Researcher: The binder covers a highly charged, mostly helical surface of chorismate mutase from Nocardiopsis listeri, along with an adjoining loop.

The target sequence is: MHDHRIPPRNDDHIARLRGRIDVLDAELADLLERRALVAAQVQRLKPVGYFAGRDAERERLLVERMAEHAPRLGADRLAAIMDSVISAGLDAAQQEAAR

The starting antibody Fv is: VH: EVQLQQSGPVLVKPGASVKISCKASGYDVNDYSMHWVRQSNGKSLEWIGRIRFSEGSTSYKHNFKDKASLTVDKSSSTAYMELHSLTSEDSAVYYCARNDLEYWGQGTTLTVSS VL: QAVVTQESALTTSPGETVTLTCRSSTGAVTTSNFANWVQEKPDHLFTGLIAGTSYRLPGVPARFSGSLIGDKAALTITGAQTEDEAIYFCALFISTHWVFGGGTKLTVL

Structure prediction before any mutation:
């Protein structure tokens, strides 16, 4: 049961923080789309087979650099996040090429 | 064909330094790492370090930081490892290996004997 | 000092499936360890098989696959062949450097 009292200041503060997260999430989505487009361009220039998918050393170095900028997430969480981002981008690029 | 051609075997006395080369062919060396690994007594492998051709950045295992110096010459597609202050414990076969360790050089046997 | 542990030896037969494992003394193996598998055949012939846990390297037969099983990295050979008799090393990226396991000698009889 709610709304028979003035909401606590914490509820208003949470709503404001969630609004800030909503803005960040929109920016993140734009970056992911732009990244996927660039990754698709890279895939179209590569020979099929040897470099069509993943470069593990490049990904390891990428995660290392990102962890320097995002210490709160750290290398372990960033490795998992970037694995998903790269896989999704490759899947999308493959589906587009198959059309 | 990717090939990694290493310099020949070396016999030196304790206290010497040696420089081992690894010439890469069959690919563009830019944006790839070269790793150096040694194998002692035909058994265990030890990672020594890696270098990137494009910017020359290096990373070393702690115990090799003062033992090894990695460099590259981009114009000749050649990676180098200089080993310092050699002891008999440094006798091993030394390998270069590309990027994801997919391609290896033939190995360079180093013998440190008094 | 991190230690990476592998079975010292395994025996299999042609056509069977065999799994080699790679354990870290520092904890569970995850994708952040970028597990790598290398094959050594006689006369110091080294060839990479798997990088980044599961990425099969160019020219590697499809019978080789990499994965995480429980807390370990794993190399699975589905339908082993006599030419697969070799020593198999794993390497894990731990903190700032690579650590090799001691190698597994695979015998195919």
């Amino acid at each position: 049961m709610h709304d028979h009292r003035i909401p606590p200041r914490n509820d208003d503060h949470i709503a404001r923080l969630r609004g800030r997260i909503d803005v960040l999430d929109a920016e993140l989505a734009d970056l992911l789309e732009r990244r996927a487009l660039v990754a698709a361009q890279v895939q179209r220039l590569k020979p099929v087979g040897y470099f069509a998918g993943r470069d593990a050393e490049r990904e390891r170095l990428l995660v290392e650099r990102m962890a320097e900028h995002a210490p709160r997430l750290g290398a372990d969480r960033l490795a998992a996040i970037m694995d998903s981002v790269i896989s999704a981008g490759l899947d999308a690029a493959q589906q587009e090429a198959a059309r | 064909e990717v090939q990694l051609q290493q310099s020949g075997p070396v016999l030196v006395k304790p206290g010497a330094s040696v420089k081992i080369s690894c010439k890469a062919s069959g690919y563009d060396v830019n944006d790839y790492s070269m790793h150096w690994v040694r194998q002692s007594n035909g058994k265990s492998l030890e990672w020594i370090g890696r270098i990137r051709f494009s910017e020359g950045s290096t990373s070393y295992k702690h115990n090799f930081k003062d033992k090894a110096s990695l460099t590259v010459d981009k114009s000749s597609s050649t990676a180098y490892m200089e080993l310092h202050s050699l002891t008999s414990e440094d006798s091993a076969v030394y390998y270069c290996a590309r990027n994801d360790l997919e391609y290896w050089g033939q190995g360079t046997t180093l013998t440190v004997s008094s | 000092q991190a230690v990476v542990t592998q079975e010292s030896a395994l025996t299999t037969s042609p056509g069977e499936t065999v799994t080699l494992t790679c354990r870290s003394s520092t904890g569970a193996v995850t994708t952040s360890n970028f597990a790598n598998w290398v094959q050594e055949k006689p006369d110091h012939l080294f060839t990479g098989l798997i990088a980044g846990t599961s990425y099969r390297l160019p020219g590697v037969p499809a019978r080789f696959s990499g994965s995480l099983i429980g807390d370990k990295a794993a190399l699975t050979i589905t339908g082993a062949q006599t030419e697969d008799e070799a020593i198999y090393f794993c390497a894990l990226f731990i903190s700032t450097h690579w650590v090799f396991g001691g190698g597994t000698k695979l015998t195919v009889l």

H: and L: mark the binder's heavy and light chains, and unprefixed residues are the target's. Numbering is sequential along each chain, not by an antibody scheme.

Modeller: The structures and outcomes all come from computation, and none is measured. Each variant is made from the best design so far and compared with it.

Researcher: What verdict would you give L:G52→D/L:F93→Q?

Modeller: Very unfavourable; predicted binding drops sharply. L:G52 in CDR-L2 grazes A56, and L:F93 in CDR-L3 rests against R60. The variant has no reliable pose. Losing the ring or adding an acid near this acidic surface could each be responsible.

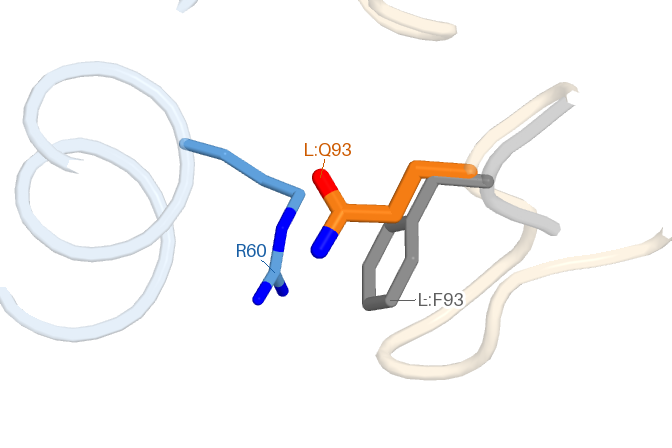
L:F93→Q near R60, overlaid on the earlier pose, with the old side chain gray, the new one orange and target residues blue. These views use one predicted model apiece and draw its polar contacts as dashes; the description keeps to bonds found in a majority of the models.

Researcher: Suppose someone swaps in H:S33→F. Is that an upgrade?

Modeller: No, a large predicted downgrade. This CDR-H1 serine touches E57 and hydrogen-bonds to it. Phenylalanine is much bulkier and cannot make that bond, which may be why no convincing complex forms.

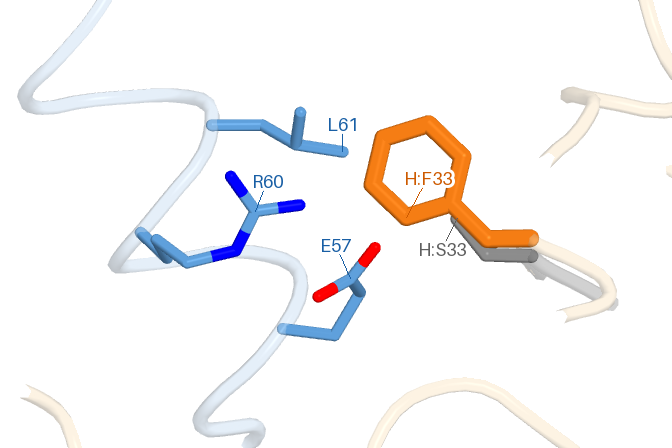
H:S33→F on the earlier pose, with E57, R60 and L61.

Researcher: Would one anticipate weaker binding with L:F34→Y?

Modeller: No, one would anticipate better binding, and this becomes the best design so far. The CDR-L1 phenylalanine lies against E59 and R60, and the tyrosine keeps the R60 contact. A hydroxyl may suit these polar surroundings, but it shows no new hydrogen bond, so the contacts don't explain the gain.

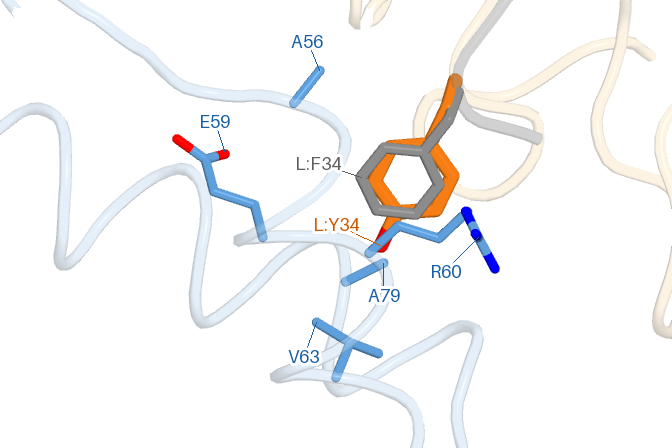
L:F34→Y among A56, E59, R60, V63 and A79.

Researcher: Might H:N99→S bind more poorly?

Modeller: Yes, far poorer binding is expected, with no dependable pose. H:N99 in CDR-H3 hydrogen-bonds to D55 and leans on E57. Serine is also polar, but perhaps too short to do both.

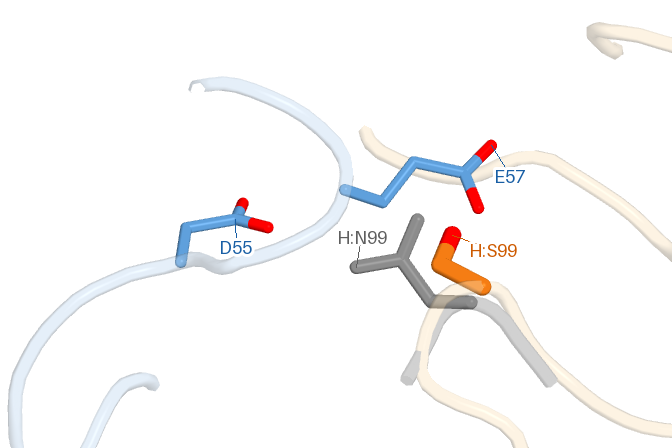
H:N99→S beside D55 and E57.

Researcher: What is the verdict on H:N99→S/L:H97→Y?

Modeller: Strongly unfavourable in the prediction, again without a settled pose. L:H97 in CDR-L3 has no lasting target contact, and tyrosine there does not make up for removing the asparagine that bonds to D55.

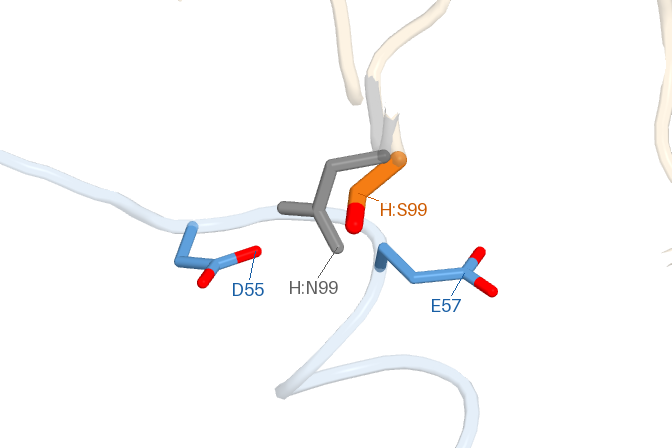
H:N99→S on the earlier pose, with D55 and E57.

Researcher: Would H:N99→S/L:F93→Y be an upgrade?

Modeller: No, a steep predicted downgrade, with no trustworthy pose. Tyrosine preserves a ring at the position facing R60, but H:N99→S is already damaging alone, so we learn little about the tyrosine.

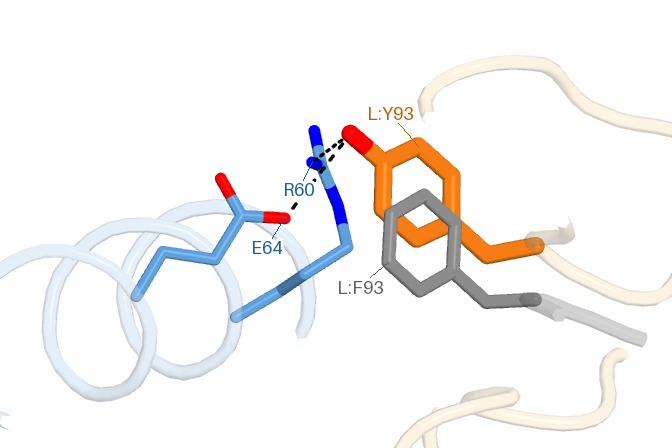
L:F93→Y near R60 and E64.

Researcher: Should we anticipate that H:Y32→F/H:R50→K binds less well?

Modeller: Yes, much weaker binding is anticipated, and the pose becomes uncertain. H:Y32 in CDR-H1 only brushes Y50 and D55, while H:R50 in CDR-H2 sits near the like-charged R60. One mutation removes a hydroxyl and the other keeps the positive charge. The contacts don't account for so large a loss.

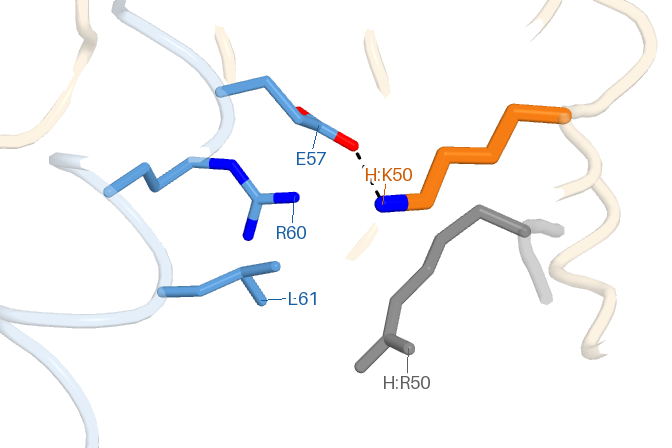
H:R50→K with E57, R60 and L61.

Researcher: Might L:Y55→I be expected to bind more poorly?

Modeller: No, predicted binding is similar, and the tyrosine stays. In the best design so far, this CDR-L2 residue hydrogen-bonds to R54, E59 and D83 and packs against R54 and A56. Isoleucine keeps only the packing, which suggests that the packing matters more than those bonds.

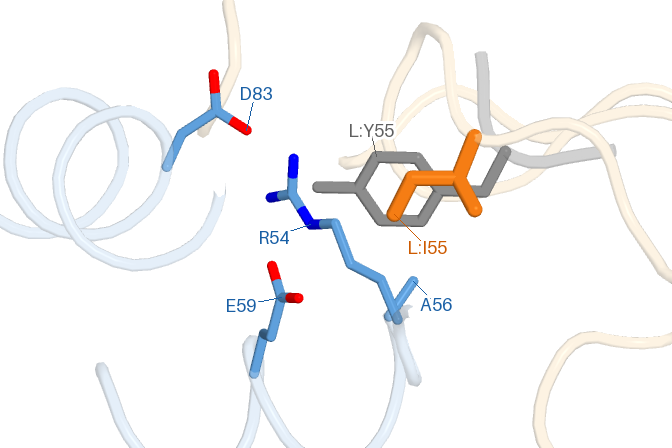
L:Y55→I among R54, A56, E59 and D83.

Researcher: How would you judge L:S32→D/L:Y34→W?

Modeller: Very unfavourable; modelled binding falls heavily and no clear pose remains. L:S32 in CDR-L1 touches and hydrogen-bonds to D76, which an aspartate would probably repel. Tryptophan may also be too large for the place L:Y34 occupies against R60. The two effects can't be separated.

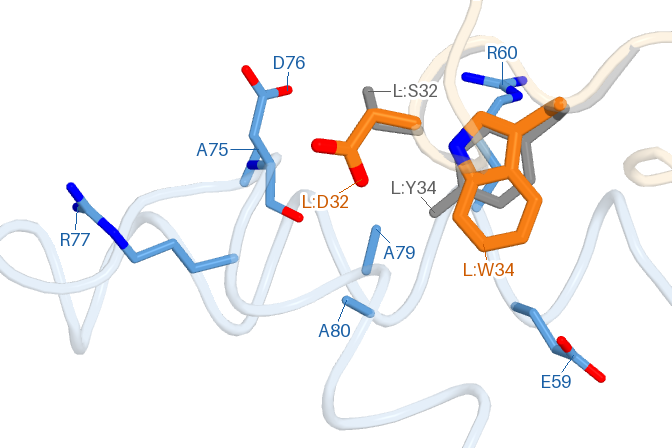
L:S32→D/L:Y34→W on the earlier pose, with E59, R60, D76 and nearby residues.

Researcher: Suppose we take H:S33→N. An upgrade?

Modeller: No, a major predicted downgrade, with no reliable pose. Asparagine could in principle hydrogen-bond to E57, yet it fares as phenylalanine does. Both are larger than serine, so space here is probably tight.

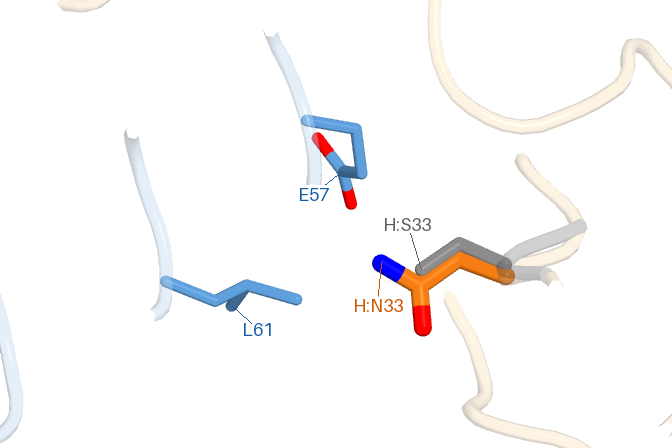
H:S33→N on the earlier pose, with E57 and L61.

Researcher: Would one anticipate weaker binding from H:R50→Y/L:S32→N?

Modeller: Yes, far weaker binding is anticipated, and the binder finds no firm position. Tyrosine removes the positive charge near R60, and asparagine lengthens the side chain that bonds to D76. Any relief of repulsion is evidently not enough, though either mutation could cause the loss.

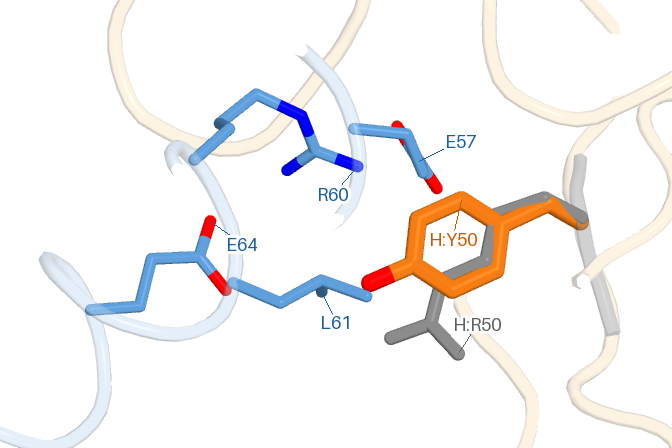
H:R50→Y on the earlier pose, with E57, R60, L61 and E64.

Researcher: Might L:G52→V/L:Y55→N bind more poorly?

Modeller: Yes, poorer binding is expected. The binder shifts, and both new side chains settle against F51, giving up the old contacts around R54 and A56. H:H35 now hydrogen-bonds to E57, and H:R50 leaves R60 to touch L61 and form a salt bridge with E64. H:D100 escapes the like charge of D55, but H:N99 loses its bond to that residue. The new contacts apparently don't repay the old ones.

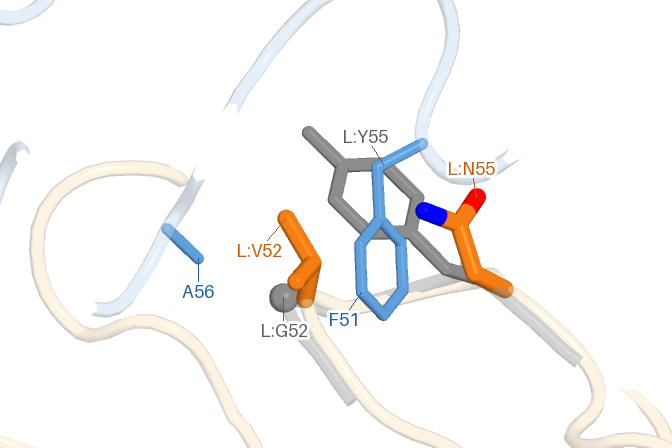
L:G52→V/L:Y55→N with F51 and A56, the old binder overlaid on the new pose.

Researcher: What verdict does L:S32→D/L:Y55→E get?

Modeller: Strongly unfavourable; predicted binding plunges and no pose is convincing. The aspartate replaces a partner of D76, and the glutamate a partner of E59 and D83. Charge repulsion is plausible at either site, even with R54 near the second.

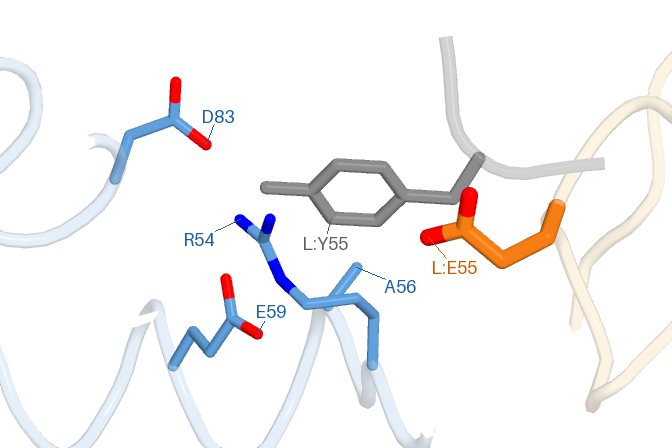
L:Y55→E among R54, A56, E59 and D83.

Researcher: Would swapping in H:D31→W be an upgrade?

Modeller: No, a large predicted downgrade, without a dependable pose. This CDR-H1 aspartate makes no consistent target contact, so lost contacts don't explain it. A bulky ring might disturb the loop that carries H:S33.

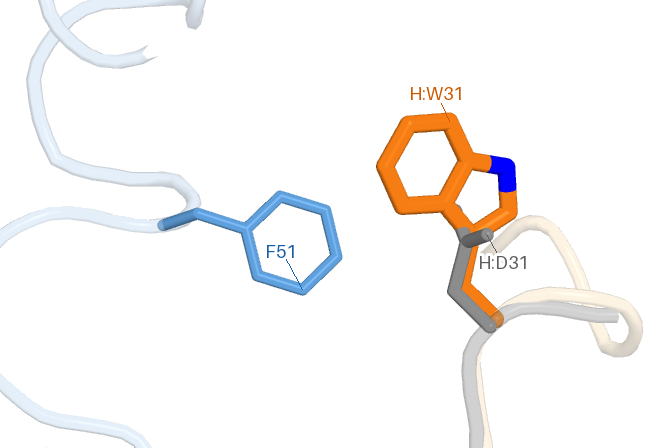
H:D31→W on the earlier pose, with F51.

Researcher: Is weaker binding anticipated for L:F93→V?

Modeller: Yes, much weaker binding is anticipated, with no settled pose. An aromatic ring offers a broad face to an arginine such as R60, and the short, branched valine probably cannot replace it.

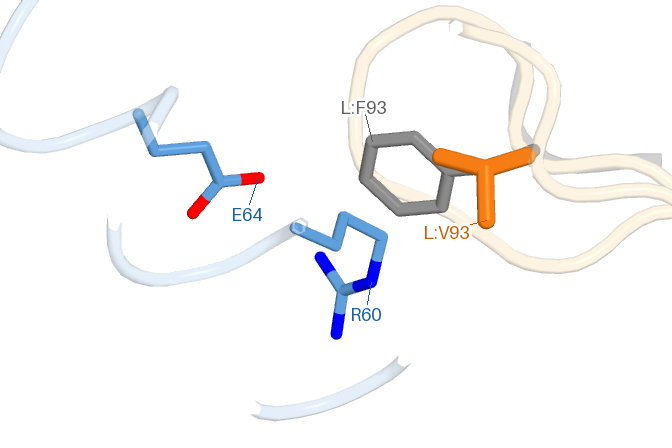
L:F93→V on the earlier pose, with R60 and E64.

Researcher: Might H:N99→S/L:G52→Y bind more poorly?

Modeller: Yes, far poorer binding is expected, and the pose is unresolved. Tyrosine adds bulk where glycine just reaches A56, but removing the asparagine that holds D55 could explain the result alone.

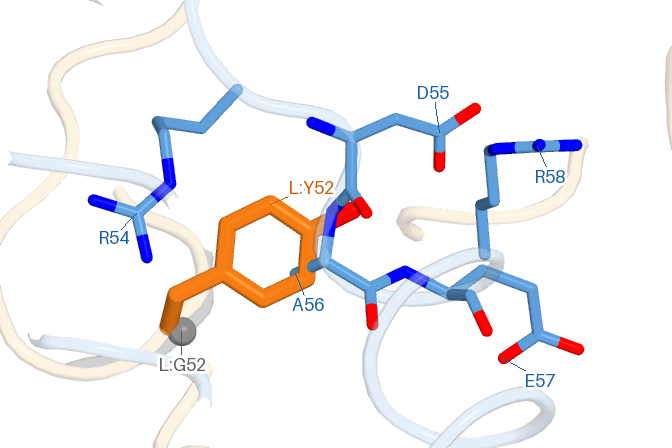
L:G52→Y on the earlier pose, with target residues R54 through R58.

Researcher: And the verdict on H:D31→S/L:G52→L?

Modeller: Very unfavourable; computed binding drops a long way, with no clear pose. Leucine may crowd A56, while serine removes a charge that has no steady target partner. Every variant replacing L:G52 fares worse, but each carries another mutation, so the need for glycine is only an inference.

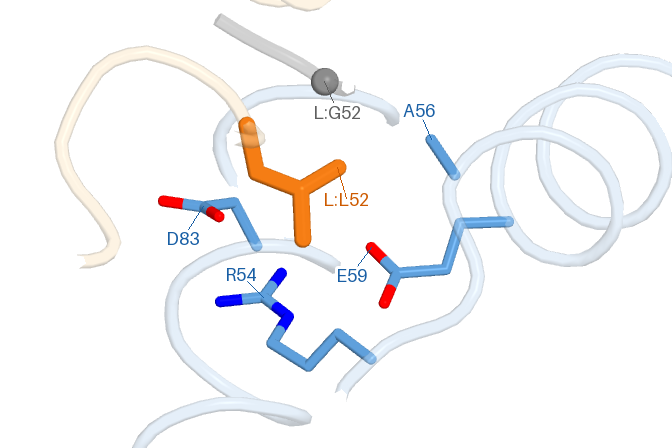
L:G52→L among R54, A56, E59 and D83.

Researcher: Suppose someone swaps in L:S32→Y/L:F93→W. Is that an upgrade?

Modeller: Yes, a predicted upgrade, and both mutations are kept. L:Y32 gives up the serine's bond to D76, but spreads over E64, A75, D76 and A79 and hydrogen-bonds to E64. L:W93 stays against R60 and also bonds to E64, presumably through its ring NH. Nearby, L:T30 takes up a bond to D76 and L:T31 meets A79 and A80, while H:R52 loses touch with L61. Large rings bearing hydrogen-bond donors seem to suit this patch, though neither mutation can be credited alone.

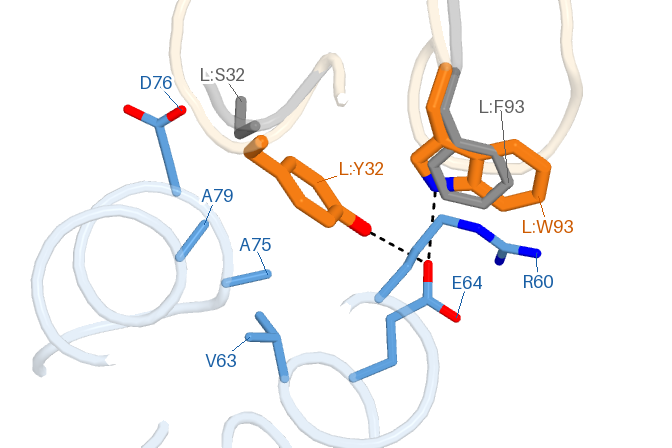
L:S32→Y/L:F93→W with R60, V63, E64, A75, D76 and A79.

Researcher: Which design is best overall?

Modeller: The one carrying L:S32→Y/L:F34→Y/L:F93→W. It is predicted to bind far better than the starting design, with moderate confidence in its interface.

Its sequence is: VH: EVQLQQSGPVLVKPGASVKISCKASGYDVNDYSMHWVRQSNGKSLEWIGRIRFSEGSTSYKHNFKDKASLTVDKSSSTAYMELHSLTSEDSAVYYCARNDLEYWGQGTTLTVSS VL: QAVVTQESALTTSPGETVTLTCRSSTGAVTTYNYANWVQEKPDHLFTGLIAGTSYRLPGVPARFSGSLIGDKAALTITGAQTEDEAIYFCALWISTHWVFGGGTKLTVL

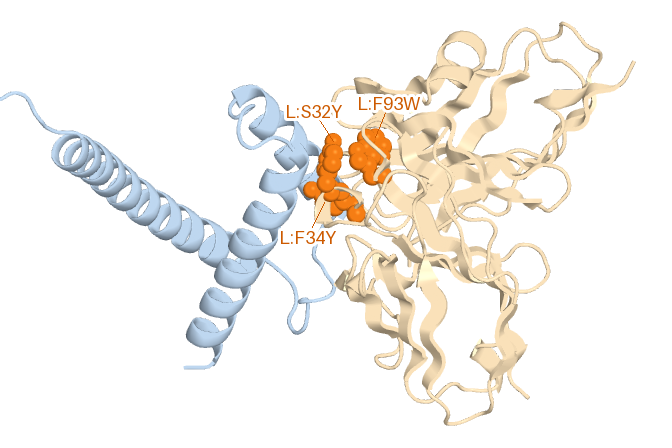
The final complex, target pale blue and binder pale orange, with side chains that differ from the start shown as orange spheres.

Researcher: What does this target want from a binder?

Modeller: On the heavy chain, the predictions favour small, neutral hydrogen-bonding residues facing D55 and E57: serine at H:33 and asparagine at H:99. Beside them, H:D100 bonds to the backbone of A56 and E57, despite lying near the like-charged D55.

On the light chain they favour aromatic rings. L:Y34 and L:W93 lie against R60, and L:Y32 and L:W93 hydrogen-bond to E64. L:T30 and L:T31 extend the interface along the helix from D76 to D83. L:55 appears to need a side chain that packs against R54 and A56, and either tyrosine or isoleucine serves.

The predictions argue against enlarging H:S33, shortening H:N99, putting tryptophan at H:31 or trading the ring at L:93 for valine. On the less certain evidence of paired mutations, they also favour keeping L:G52 and H:R50, and avoiding new acidic side chains opposite E59, D76 and D83.